# Minibinder variants against CwlK

The target is the peptidoglycan L-alanyl-D-glutamate endopeptidase CwlK from Salinicoccus.

Target sequence: MKHSLKRFSGIMIGLSLLFAAAFTYGNKAEASESSDSVYYGLHPDVVEKAELVKQIAANEGILIRYTDGYRSFDSQDAIFEQGRTSPGPVVTNARSGQSYHNFGLAIDFVLTDAYGNAQWSLERDANGNGVPDWEDVGNIAKSVGFTWGGDWEAFVDMPHLQLDYGMSLADLQYWHSQGYYQFAD

Starting binder sequence: MTKEEFKEIYLELVEEYDISAINYLYVHFGQFSFQLFEDGELTEEETIENLKLHFEVFDDSESFSFLS

All structures here are computational predictions, and every outcome comes from evaluating the modelled interface rather than from measurement.

## 1. Y24T+N50I

For Y24T+N50I, the model expects binding to fall sharply relative to the starting design, which remains the current lead. In the lead, Y24 in binder helix 2 rests against target W120, L122 and W134. N50 in binder helix 3 lies against target P89 and V90 and hydrogen-bonds to the V90 backbone.

The variant cannot be placed reliably on the target, so its contacts are unknown. Threonine lacks the broad ring of tyrosine and isoleucine has no polar side-chain group, so either mutation could be responsible.

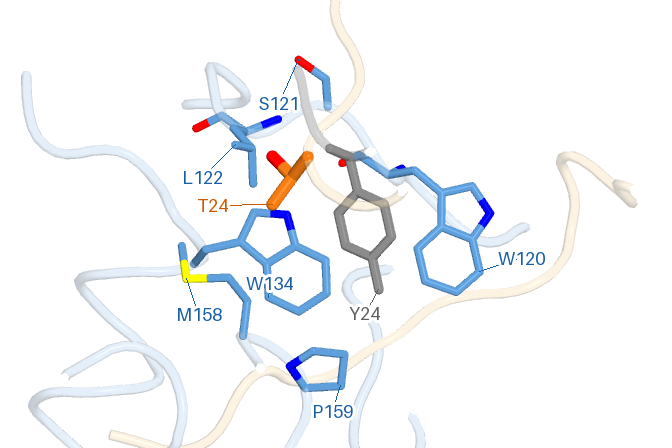
Y24T with the variant laid onto the earlier pose, showing the old side chain in gray, the new one in orange and target residues, including W120, L122 and W134, in blue. Throughout, dashed lines are the polar contacts of just the one model drawn; the text goes by what most predictions agree on, which may be fewer bonds.

## 2. N23R+H28D

Set against the current lead, N23R+H28D is predicted to underperform by a wide margin. Binder loop residue N23 touches target L122 and hydrogen-bonds to E123, whereas arginine finds no stable partner.

In binder helix 2, D28 keeps the histidine's contacts with target D157 and M158, but brings a negative charge close to D157. That repulsion may contribute to the shifted pose, in which binder Y24 leaves target W134 and binder H54 loses its hold on target V90 and V91.

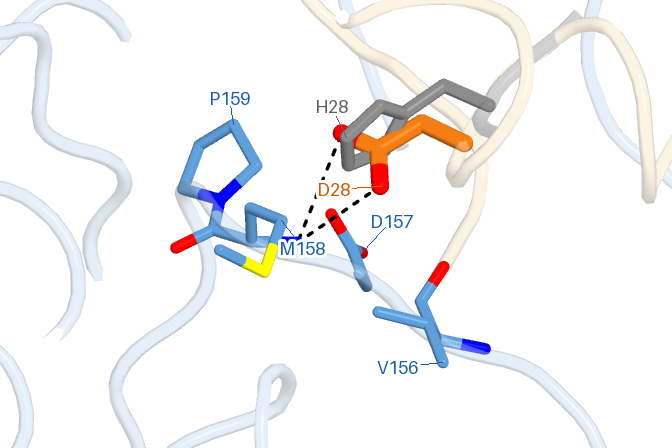
H28D beside target V156, D157, M158 and P159.

## 3. Y24T+L53A

Next is Y24T+L53A, and predicted affinity for the target worsens greatly. Binder T24 hydrogen-bonds to the backbone of target W120 and L122, but packs only against W120. In binder helix 3, A53 still touches target P89, as leucine does. Elsewhere, the salt bridge from binder E41 to target R84 disappears.

Both variants carrying Y24T fare badly, which suggests that polar contacts cannot replace the ring's hydrophobic coverage, although neither tests that mutation alone.

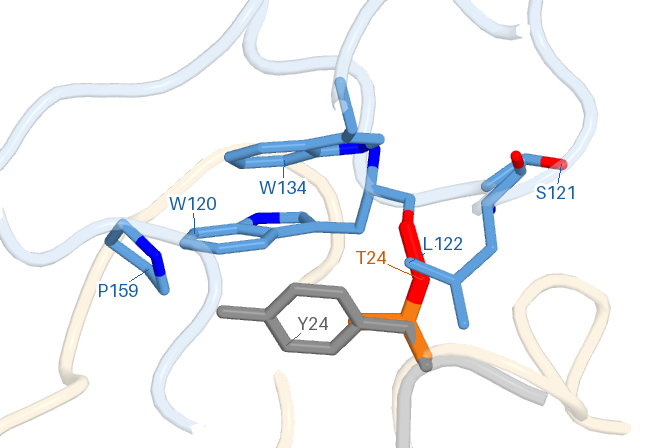
Y24T with target W120, S121, L122, W134 and P159.

## 4. Y24S+S68Y

The model suggests that Y24S+S68Y leaves affinity far lower than before. Binder S24 touches target L122 and hydrogen-bonds to its backbone, but no longer packs against W120 or W134.

At the binder's C-terminus, S68 sits against target W152 and H160 and hydrogen-bonds to D157. Tyrosine gives this up and only grazes target R71, T92, S99 and H101, and the pose shifts. A plausible reading is that position 24 becomes too small while position 68 becomes too bulky.

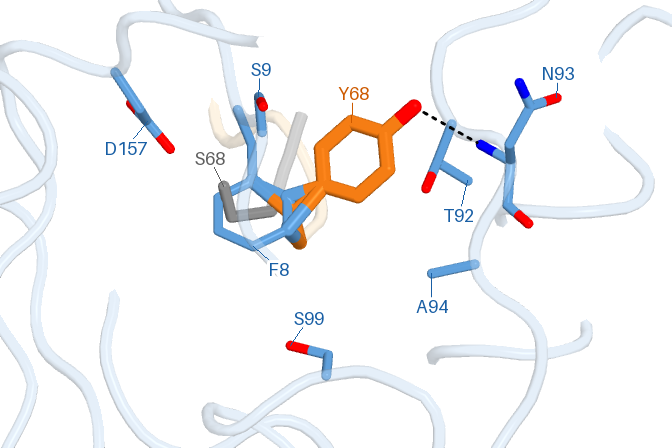
S68Y near target T92, N93, S99 and D157.

## 5. I19V+H28K

All told, the I19V+H28K variant is predicted to bind the target more weakly. Binder loop position 19 has no lasting target contact with either side chain. At binder position 28, lysine loses the histidine's packing and its hydrogen bond to the target M158 backbone, and only brushes D157.

A positive charge therefore does not appear to make up for the fit of the ring. Nearby, binder I22 and Y24 gain backbone hydrogen bonds to target L122 and W120, while binder N23 loses its contacts.

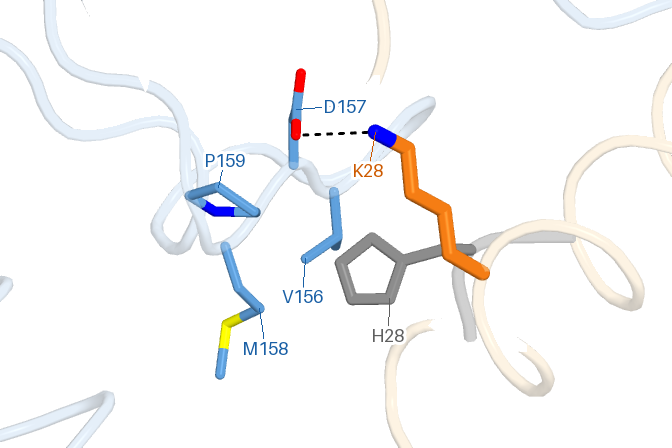
H28K beside target V156, D157, M158 and P159.

## 6. V27F+E56F

The modelled interaction between the target and the V27F+E56F variant suffers. In binder helix 2, V27 touches target V156, and phenylalanine extends this to L122 and M158. Position 56 in binder helix 3 has no consistent target partner before or after.

The pose shifts and binder Y24 loses target L122. The new ring may be competing with Y24 for the same surface, so that its added contact comes at a neighbor's expense.

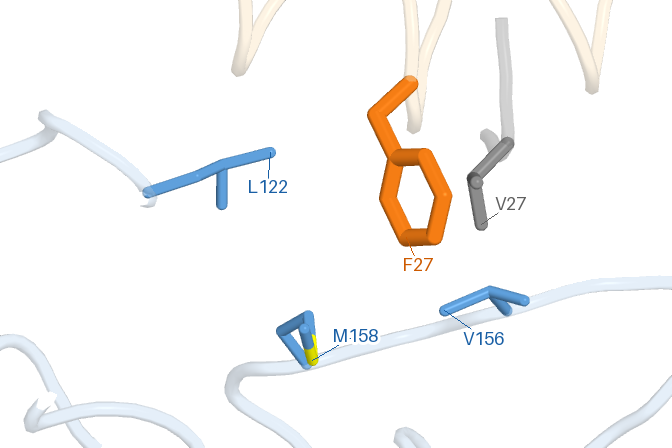
V27F with target L122, V156 and M158.

## 7. Y17H+D18F+F66M

For Y17H+D18F+F66M, the model expects binding to fall steeply. Binder positions 17 and 18, at the end of helix 1 and in the following loop, do not engage the target in either form.

In the binder's tail, F66 packs against target I79 and V91, and its backbone hydrogen-bonds to T92. Methionine keeps only I79. A looser tail could explain the drop, though the other mutations might also disturb the binder's fold.

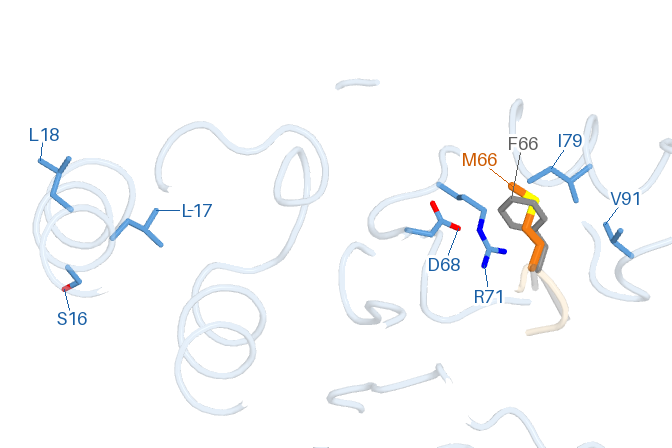
F66M with target D68, R71, I79 and V91.

## 8. H54L+S68N

Set against the current lead, H54L+S68N is predicted to outperform it, and both mutations are carried forward. Binder L54, in helix 3, keeps the packing on target P89 but drops the histidine's contact with V91 and its hydrogen bond to V90.

Binder N68 retains target W152 and D157, leaves H160, and adds hydrogen bonds to S99 and the F155 backbone. Binder S65 also gains a hydrogen bond to target D157, and binder F29 reaches target V91. A compact amide seems to suit this polar site, but its share of the gain cannot be separated from that of leucine.

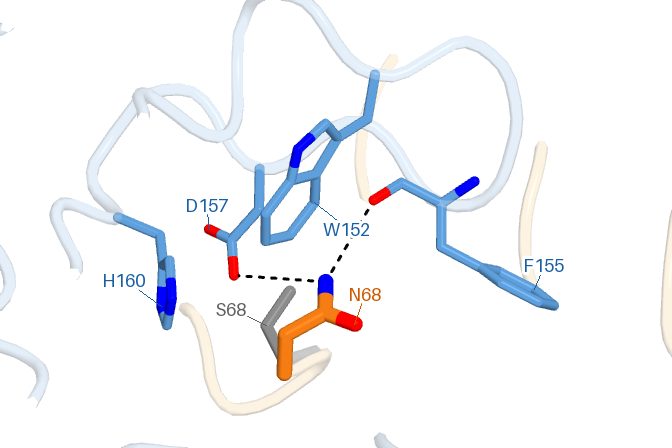
S68N with target W152, F155, D157 and H160.

## 9. L53V+L54F+E62K

Next is L53V+L54F+E62K, and predicted affinity worsens. Binder V53 and F54 both stay on target P89, with valine also touching G88. In the binder's tail, E62 forms a salt bridge with target R65, whereas lysine has no regular partner.

The charge reversal is a likely cost, since lysine cannot pair with arginine. The pose also moves, and binder V27 loses target V156.

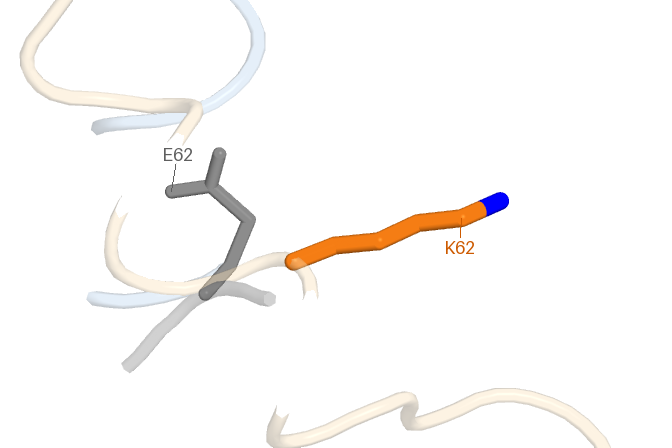
E62K with the old binder laid onto the new pose and no target residue close enough to be drawn.

## 10. I22D+L42F+L67K

The model suggests that I22D+L42F+L67K leaves affinity higher than before, making this variant the current lead. Binder loop positions 22 and 42 previously have no settled target contact. D22 now hydrogen-bonds to target S121 and pairs backbone to backbone with L122, while F42 packs against target V90.

Binder L67 offers only a backbone hydrogen bond to target T92. K67 keeps it, forms a salt bridge with target D68, packs against R71, I79 and T92, and adds backbone hydrogen bonds to R71, Q76 and V91. In the shifted pose, binder Y24 leaves target W134 and gains M158. Together, the gains apparently outweigh the like charges that binder D22 meets at target E123 and binder K67 at target R71.

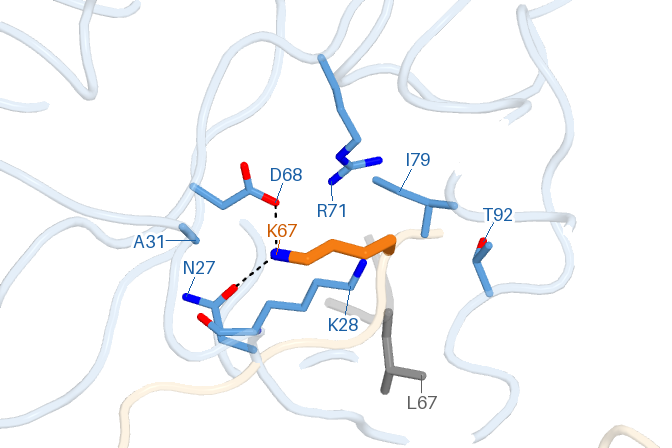
L67K with the old binder laid onto the new pose, showing target D68, R71, I79 and T92.

## 11. Q31Y+S63L

All told, the Q31Y+S63L variant is predicted to bind about as well as the current lead, which is retained. In binder helix 2, tyrosine at 31 only skims target F155, just as glutamine does. In the binder's tail, position 63 trades target T67 for R65 and A118 as the pose shifts. The larger side chains seem to exchange contacts without improving the fit.

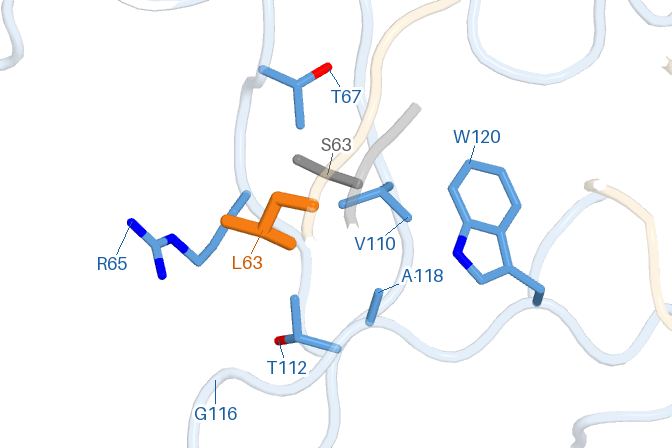
S63L with target R65, T67, V110 and A118.

## 12. S63P+F66I

The modelled interaction between the target and the S63P+F66I variant benefits, and it becomes the current lead. Binder P63 keeps the serine's contact with target T67 and adds R65. Binder F66 by now touches only target V91, while isoleucine touches both V91 and F155.

The pose adjusts, and binder S65 gains target P159. Proline may stiffen the tail while the branched isoleucine fits the hydrophobic surface, but neither is tested alone.

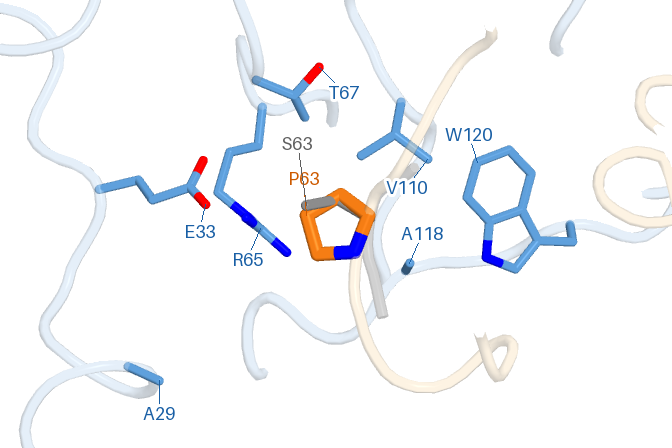
S63P with target R65, T67, V110 and W120.

## 13. L36V+L54Y

For L36V+L54Y, the model expects binding to fall substantially. In binder helix 2, L36 packs against target V90, which the shorter valine does not reach. Binder Y54 touches target P89 just as leucine does, so its extra bulk finds no new partner.

Binder F58 also loses target V91, binder D60 stops packing on target W120, and binder Y24 loses a hydrogen bond to the target V156 backbone. The disturbance thus appears to spread beyond the mutated sites.

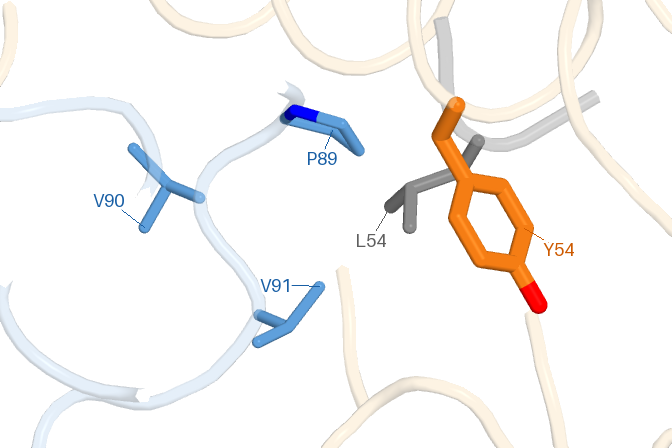
L54Y beside target P89, V90 and V91.

## 14. L53W+P63D

Set against the current lead, L53W+P63D is predicted roughly to match it and is not carried forward. Binder W53 keeps target P89 and adds G88. Binder D63 stays on target T67 and replaces the proline's packing against R65 with a salt bridge.

These gains may be offset further along the tail, where binder S65 loses target P159 and binder I66 loses target F155.

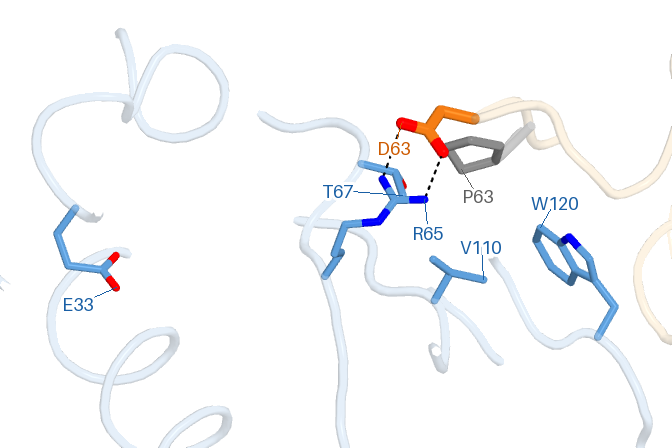
P63D with target R65, T67 and V110.

## 15. L25A+D59K

Next is L25A+D59K, and predicted affinity is about maintained, leaving the current lead in place. In binder helix 2, alanine at 25 still touches target W120, so the full leucine side chain may be unnecessary. Binder loop position 59 has no persistent target contact with either charge.

Binder D60 loses target W120, while binder F58 moves onto it from target V91, changes that seem to balance out.

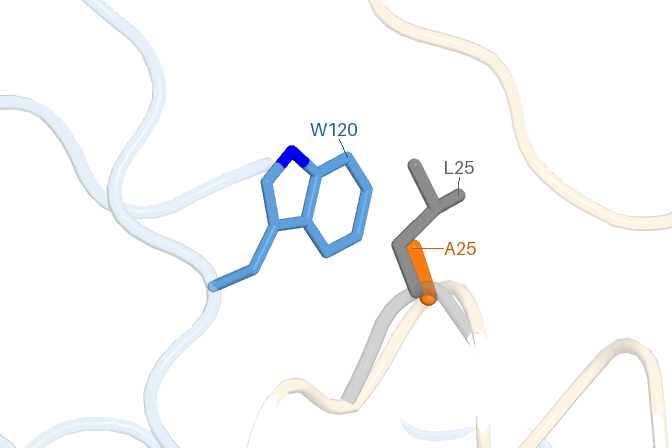
L25A beside target W120.

## The best design

The best design overall is variant 12, which carries I22D+L42F+H54L+S63P+F66I+L67K+S68N. It is predicted to bind far better than the starting design, and its interface is modelled with confidence.

Final binder sequence: MTKEEFKEIYLELVEEYDISADNYLYVHFGQFSFQLFEDGEFTEEETIENLKLLFEVFDDSEPFSIKN

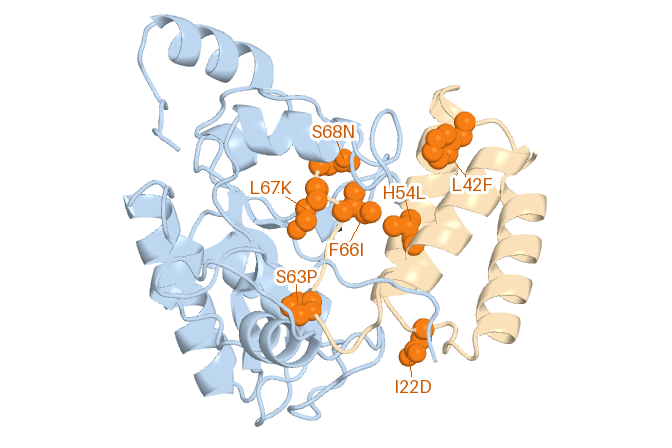
The whole final complex, with the target in pale blue, the binder in pale orange and side chains that differ from the start as orange spheres.

## What the target wants from a binder

The predictions favor hydrophobic coverage of two target regions. Around target W120, L122 and M158, they favor a large aromatic at binder position 24, with histidine at 28 beside target F155 and D157. Along the target loop from P89 to N93, they favor binder F32, L36, F42 and L54, with N50 hydrogen-bonding to the backbone and E41 pairing with nearby target R84.

In the binder's tail, the favored combination is proline at 63, isoleucine at 66 against target V91 and F155, and lysine at 67 opposite target D68. A compact polar residue suits 68, where asparagine ends up bonding to target T92, N93 and S99. At the other end of the interface, aspartate at binder 22 engages target S121 and L122. Binder positions 25, 31, 59 and 63 appear to tolerate some variation.

The predictions disfavor variants with a small polar residue at binder 24, aspartate or lysine at 28, a shorter side chain at 36, methionine at 66, or phenylalanine or tyrosine in the tested swaps at 27, 54 and 68. Reversing the charge at binder 62, near target R65, also looks unhelpful. Every variant combines mutations, so these preferences are inferences about individual positions.